Mutating a nanobody against an actinomycete anti-anti-sigma factor

The target is an anti-anti-sigma factor from Actinomycetes.

Target sequence: MPDRLEPIPSPCVCSESWHDTTVVVSCAGAIDMVTAPTLQQVIAAALKKQPTAVIVDLTDTELLASYGMSVLVETHQQLIPEVPLVVVADGPITRRPLELVGLADVLTIRPNLGAAFDELQTTTD

Starting nanobody sequence: QLQLVESGGGLVQAGGSMRLSCAASRNVIGDLVGWHRQAPGKQRELVAKILITWTAYADSVKGRFTISRDNTKNTVYLQMNSLKVEDTAVYYCAAYEVKARKEYWGQGTQVTVSS

Predicted structure:
Amino acid sequence: MPDRLEPIPSPCVCSESWHDTTVVVSCAGAIDMVTAPTLQQVIAAALKKQPTAVIVDLTDTELLASYGMSVLVETHQQLIPEVPLVVVADGPITRRPLELVGLADVLTIRPNLGAAFDELQTTTD
Amino acid sequence: QLQLVESGGGLVQAGGSMRLSCAASRNVIGDLVGWHRQAPGKQRELVAKILITWTAYADSVKGRFTISRDNTKNTVYLQMNSLKVEDTAVYYCAAYEVKARKEYWGQGTQVTVSS
């Protein structure tokens, strides 16, 4: 086992799923400097399939570092105004840090997937 | 532990330019770094902030102020152009370490804009 001072890599698993023409990119584990490129790559692959809306679901995310927040902002900037983006985040691991840095003023954040789909239903017309 | 040291303040005439520097004692790329200001009798207000590549500005300074950084020098800058008398304030550099939820503040530097 590694010494107590050596960090254990935090795995990040990002996947895409589709609900009609809306893509949901789900991330579990830690999104940090090492793993944020994985999230970026999954989002980029999903966008090549031309979704009409994007949800990034952080429900199972155990750590959201500034590098992960940067990916979310870059995604938002790429998609506006043509494609809505909703970030699913709740609680102290994901929603609170986003609020503290001021990204709640930029990103649409909803507490769960149901709320995210409700948001998209009101904005898809 | 993070130490922030501001410099570059002083007296400038309206319409002029000035650049503030905030030297950090360590790399702050992953921190939310910002400039705040407090005029006499007013509440401290955010002026500009930077997180990785994302920047945001108060409406009162958009188009006139630019926040930037040089990671080789652990320094964050505020370029202030087209200065107005109402920009007169003490300007503070602040860093927020997102994971640890810790704030760090510099000592402030006075900017005085004369008409």

All structures and binding outcomes described here are computed predictions, not measurements.

The first variant carries W54F in the nanobody's CDR2 (numbering runs sequentially along each chain), and its predicted binding is reduced relative to the start. W54 rests against the target's V73, V101 and L103, a nonpolar patch formed by helical residues. With phenylalanine, no reliable binding pose emerges, so its contacts cannot be described. A reasonable inference is that a single ring covers this patch less well than the fused rings of tryptophan. The starting design remains the current lead.

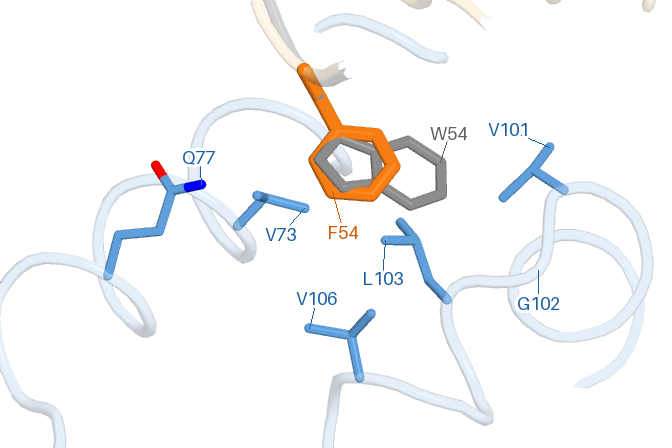
W54F laid onto the earlier design's pose, with the old side chain in gray, the new one in orange, and target residues including V73, V101 and L103 in blue. Each close-up shows one of several predicted models, with close polar atoms joined by dashes; a bond that most other predictions lack is treated as absent in the text.

G30L, in CDR1, comes out behind in the prediction. In the current lead, the backbone of G30 forms a hydrogen bond with the target's S66, whereas the leucine variant cannot be placed on the target with confidence. Glycine allows a close approach and backbone angles that other residues resist, and leucine may take away either advantage.

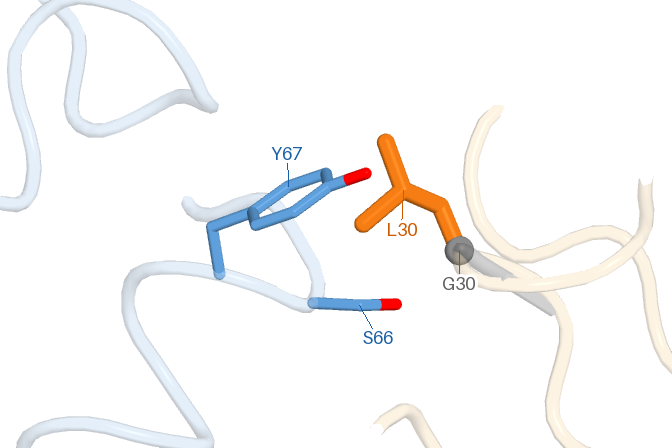
G30L laid onto the earlier design's pose, beside target residues S66 and Y67.

The CDR3 mutation Y96W is computed to be unfavorable. Y96 lies against the target's L100, and with tryptophan in its place the arrangement of the complex becomes uncertain. Both side chains can pack against a leucine, so the difficulty is more likely one of size or shape than of chemical type.

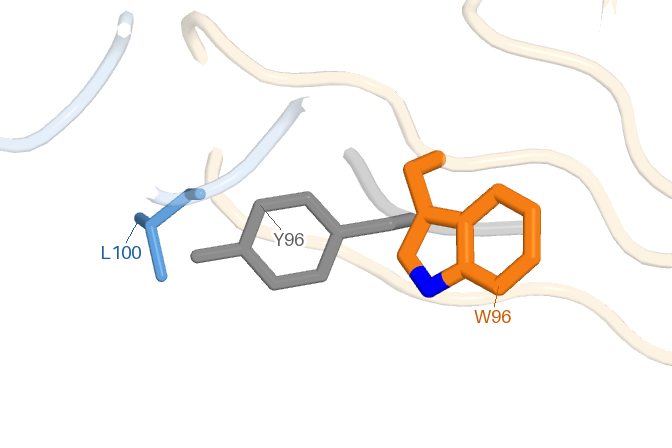
Y96W shown with target residue L100.

With R101E, also in CDR3, predicted binding is improved. The nanobody's R101 holds a positive charge close to the target's R96, which is positive as well. Glutamate forms a salt bridge with that arginine and also packs against the target's L100, while nearby the nanobody's V98 gains a contact with the target's P97. Turning a repulsion into an attraction probably lets this part of the loop settle against the helix. The R101E variant becomes the current lead.

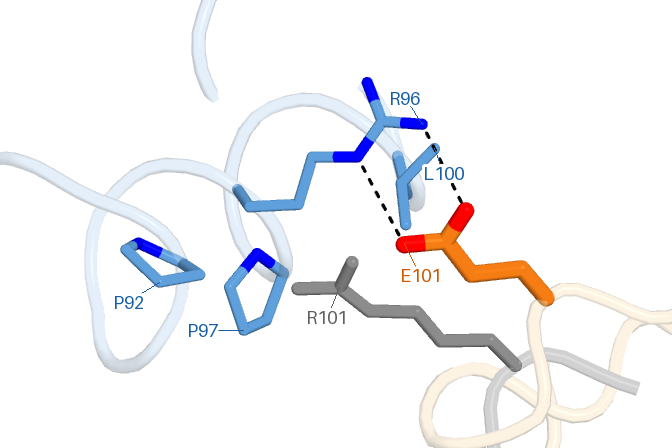
R101E shown with target residues P92, R96, P97 and L100.

Adding L32Y in CDR1 puts the next variant far behind in the prediction. L32 touches the target's V101, an aliphatic pairing well suited to close packing. The tyrosine variant has no dependable pose. One interpretation is that the space beside the valine accepts a leucine but cannot hold a longer, rigid aromatic group.

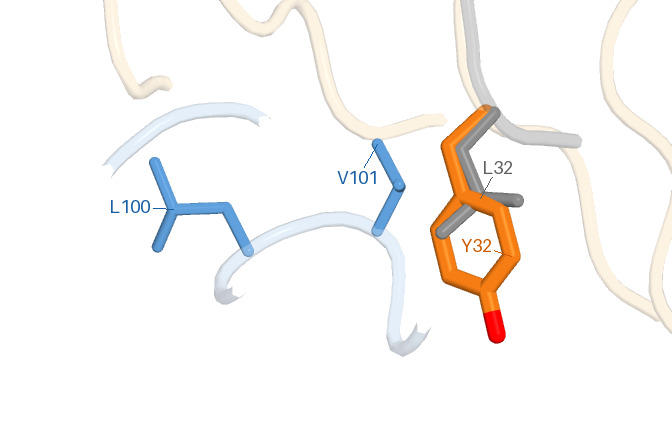
L32Y laid onto the earlier design's pose, near target residues L100 and V101.

W54F is tried again, now in the presence of R101E, and predicted binding is greatly reduced. In this lead W54 contacts the target's V73 and L103, and once more the phenylalanine variant lacks a well-defined position on the target. The salt bridge in CDR3 apparently cannot make up for a smaller ring in CDR2.

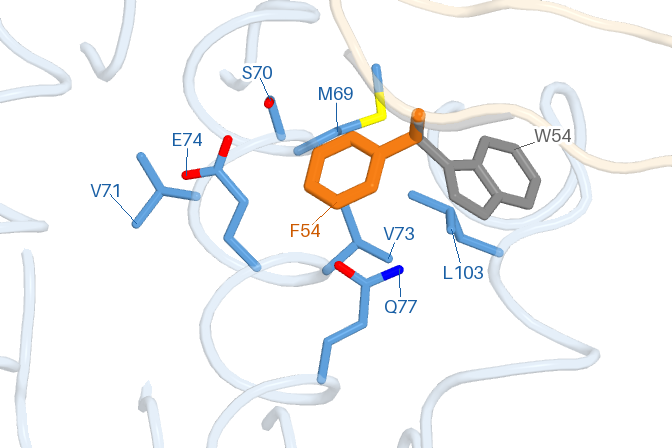
W54F laid onto the earlier design's pose, among target residues including V73, E74, Q77 and L103.

The variant with I29E in CDR1 comes out ahead in the prediction. I29 only grazes the target's Y67, while glutamate both lies against that tyrosine and forms a hydrogen bond with it. Tyrosine offers a polar hydroxyl as well as a ring, so a side chain with a flexible stem and a hydrogen-bond acceptor at its tip may suit it better than a purely nonpolar one. The current lead now carries I29E/R101E.

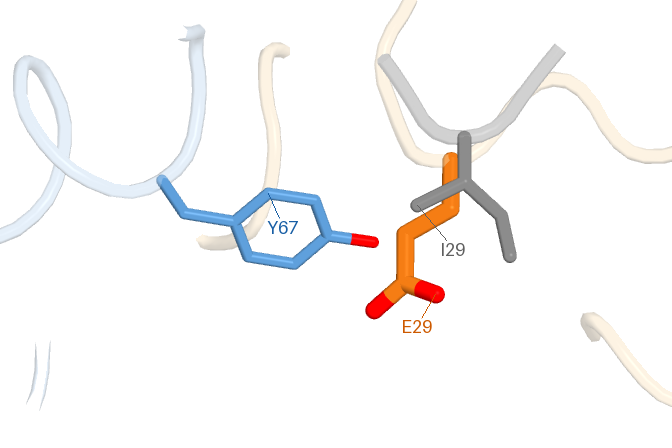
I29E shown with target residue Y67.

K99L, in CDR3, is computed to be favorable. K99 makes no lasting contact with the target, but leucine reaches the target's loop residues L63 and A65 and the helical P97. The gain could come from covering this nonpolar surface, from removing a positive charge in the general neighborhood of the target's R96, or from both. The mutation is kept, making I29E/K99L/R101E the current lead.

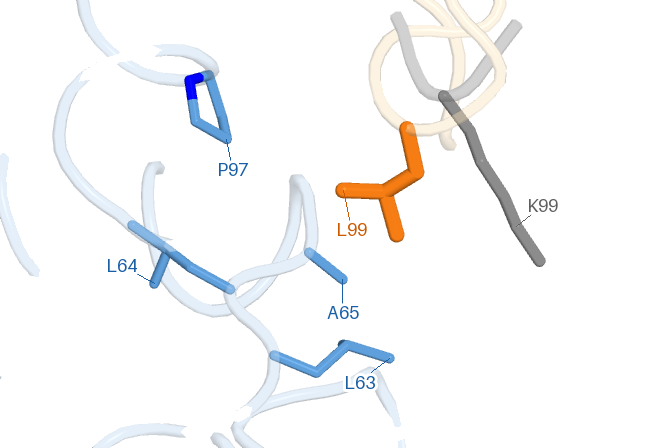
K99L shown with target residues L63, L64, A65 and P97.

Back in CDR2, I52Q reduces predicted binding. I52 sits against S66, Y67 and S70 on a target helix. Glutamine keeps those contacts and adds a hydrogen bond to S66, but the nanobody's neighboring T53 loses its hydrogen bond to the target's E74. The new bond seems not to repay that loss and the cost of partly burying a polar amide. A mutation has to be judged by its effect on its neighbors as well as by its own contacts.

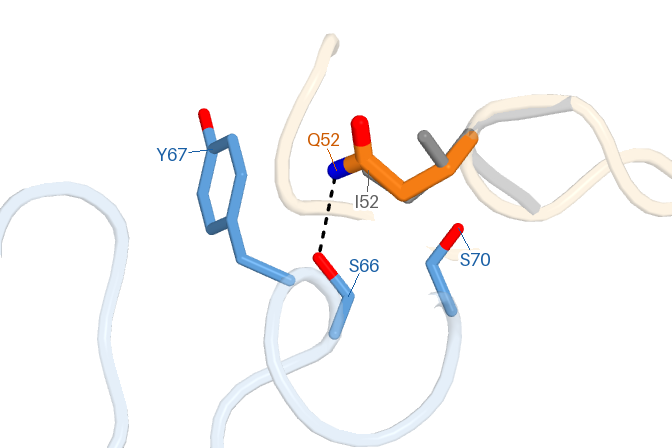
I52Q shown with target residues S66, Y67 and S70.

At the adjacent position, T53I falls behind the current lead in the prediction. Threonine forms a hydrogen bond with the target's E74, and isoleucine merely rests against it. Both residues branch at the beta carbon, but isoleucine has no hydroxyl. The likely cost is that a charged carboxylate now faces hydrocarbon where it had a polar partner.

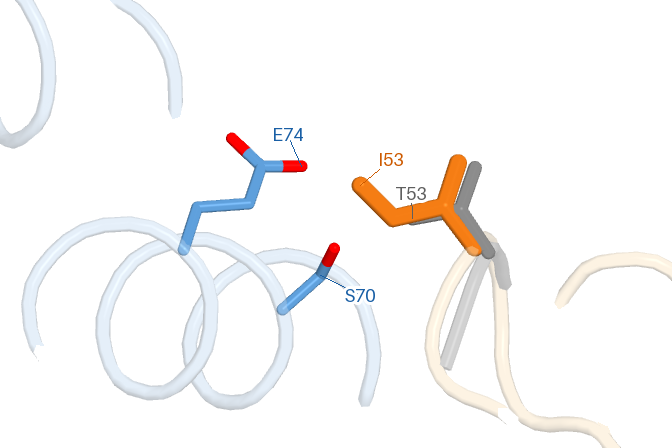
T53I shown with target residues S70 and E74.

The I52M variant is computed to be unfavorable. Methionine touches the target's S66, Y67 and S70, just as isoleucine does. The differences lie elsewhere in the nanobody: E29 no longer packs against the target's Y67, and T53 again loses its hydrogen bond to the target's E74. This suggests that the compact, branched isoleucine helps position the surrounding residues in a way that a longer, flexible chain does not.

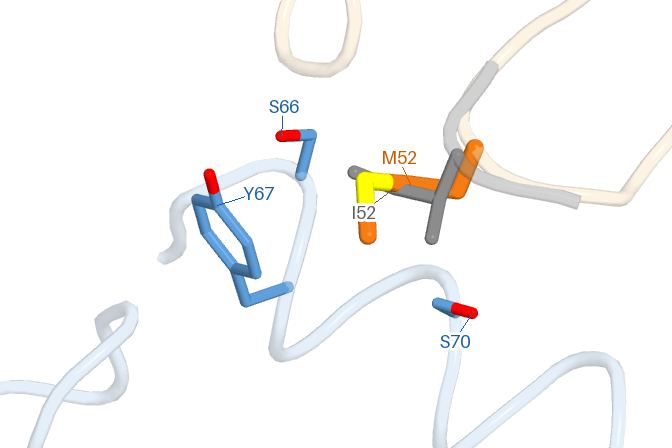
I52M shown with target residues S66, Y67 and S70.

The double mutation T53S/L99F alters CDR2 and CDR3 together, and predicted binding is reduced. Serine preserves the hydrogen bond to the target's E74. Phenylalanine retains leucine's contact with the target's L63 but gives up those with A65 and P97. The ring may fit poorly, or the missing threonine methyl group may matter. Since neither mutation is tested alone, the loss cannot be assigned to one of them.

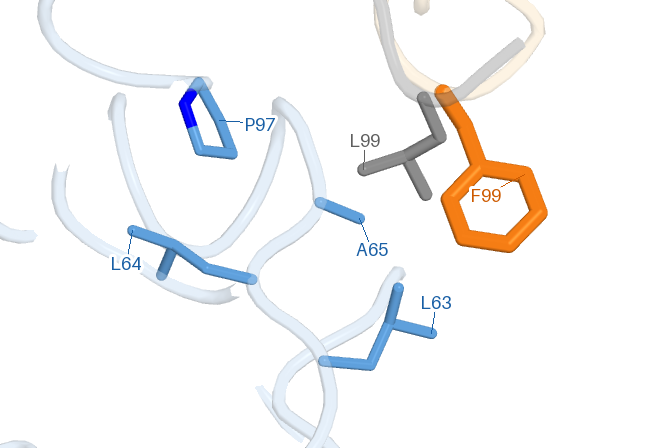
L99F shown with target residues L63, L64, A65 and P97.

With I52L, the variant comes out far behind in the prediction. Leucine meets the same target residues as isoleucine, S66, Y67 and S70, and the hydrogen bond from the nanobody's T53 to the target's E74 disappears. That bond is also lost with glutamine and methionine, so the contacts do not explain why this penalty is so much larger. All three replacements lack isoleucine's beta branch, which points to shape as the important property here.

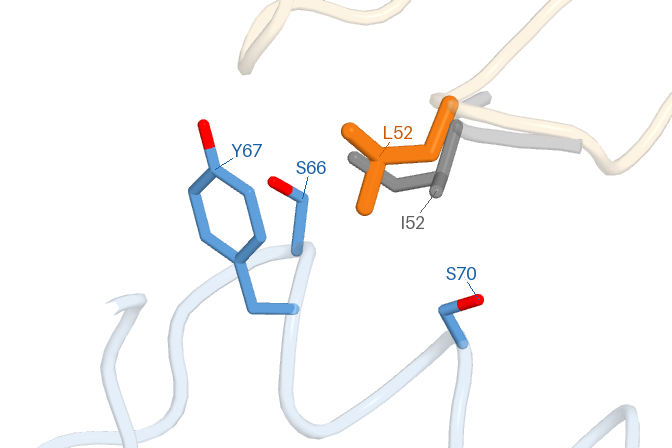
I52L shown with target residues S66, Y67 and S70.

W54Y is computed to be strongly unfavorable. In the current lead, W54 spans the target's V73, V101 and L103. Tyrosine holds on to V73 and L103 but misses V101, and the nanobody's L99 also slips away from the target's A65. Tryptophan itself does not touch V101 in every lead, so that contact is unlikely to be the whole explanation. Together with W54F, the result suggests that this patch needs the breadth of an indole and that being aromatic is not enough.

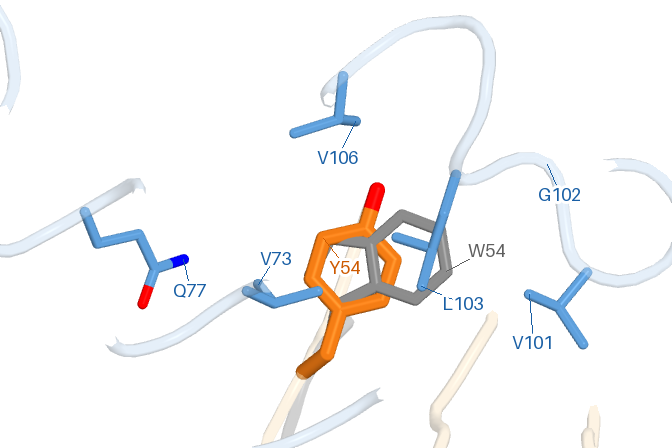
W54Y shown with target residues including V73, V101 and L103.

In CDR1, L32W greatly reduces predicted binding. Leucine fits against the target's V101, but the tryptophan variant yields no trustworthy model of the complex. Tyrosine and tryptophan thus behave alike at this position, which supports the inference that there is too little room for a large ring. The current lead is still I29E/K99L/R101E.

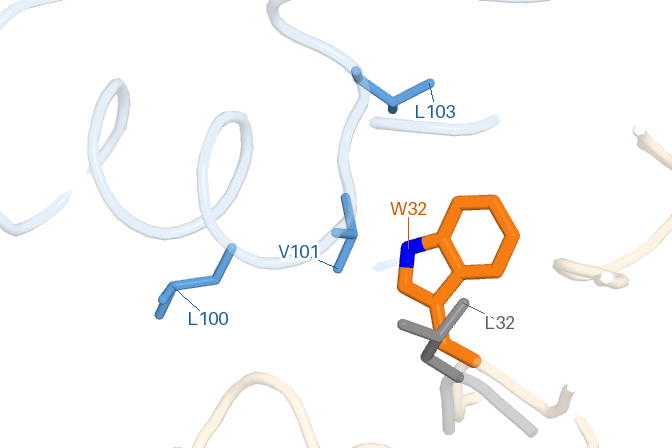
L32W shown with target residues L100, V101 and L103.

The CDR3 pair Y96L/L99E comes out ahead in the prediction. The nanobody's L96 keeps the contact that tyrosine made with the target's L100. E99 still touches the target's L63, but no longer A65 or P97. Neither position gains a partner, so the contacts do not account for the improvement. A smaller residue at 96 may fit more comfortably, and a negative charge at 99 may complement the target's R96 from a distance, but the two effects are not separated. Both mutations are carried forward.

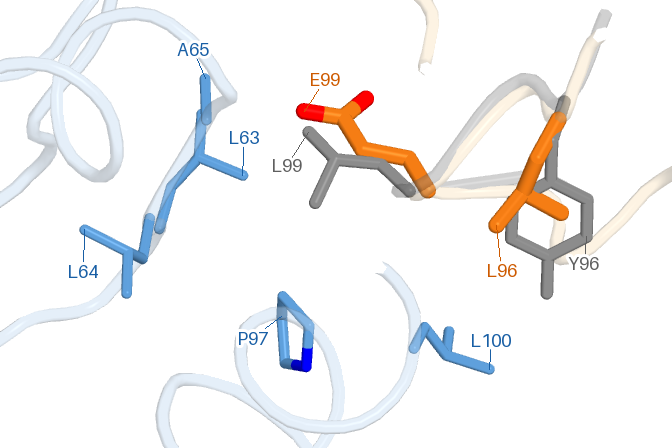
Y96L/L99E shown with target residues L63, L64, A65, P97 and L100.

This variant is the best of the series and differs from the start by I29E/Y96L/K99E/R101E. Its predicted binding is greatly improved over that of the starting design, and its interface is modelled with confidence.

Final nanobody sequence: QLQLVESGGGLVQAGGSMRLSCAASRNVEGDLVGWHRQAPGKQRELVAKILITWTAYADSVKGRFTISRDNTKNTVYLQMNSLKVEDTAVYYCAALEVEAEKEYWGQGTQVTVSS

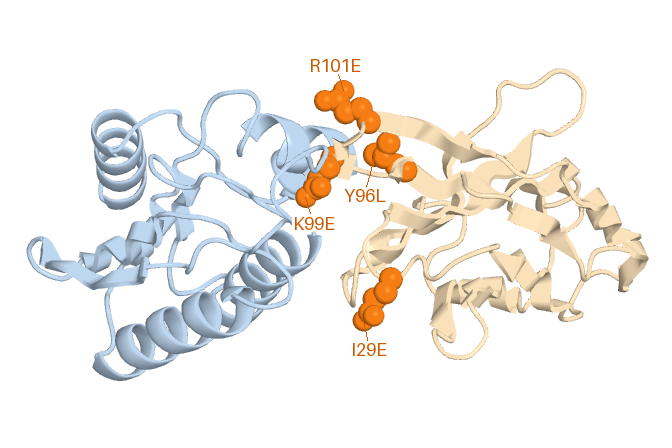
The whole final complex, with the target in pale blue, the nanobody in pale orange and the side chains that differ from the start as orange spheres.

The predictions favor a binder that meets this target's helices with closely fitted nonpolar side chains. In CDR2, that means tryptophan at 54 against the target's V73 and L103, and isoleucine at 52 against its S66, Y67 and S70. In CDR1, it means leucine at 32 against the target's V101, with glycine at 30 bonding to S66 through its backbone. The nanobody's L51 and V98 add further packing, and its K49 forms a hydrogen bond with the backbone of the target's V101, although none of these three is varied.

Around this core, the predictions favor matched polar partners: glutamate at binder position 101 for the target's R96, glutamate at 29 beside its Y67, and threonine at 53 to bond with its E74. In the final model E29 retains its packing against Y67 but not the hydrogen bond. Leucine at 96 and glutamate at 99 are favored as a pair, facing the target's L100 and L63, and leucine is also preferred to lysine at 99.

The changes computed to be unfavorable mark what to avoid: a single ring at 54, a large aromatic at 32, tryptophan at 96, leucine at 30, a nonpolar isoleucine at 53, and a positive charge facing the target's R96. At 52, even a close relative of isoleucine reduces predicted binding, despite touching the same target residues.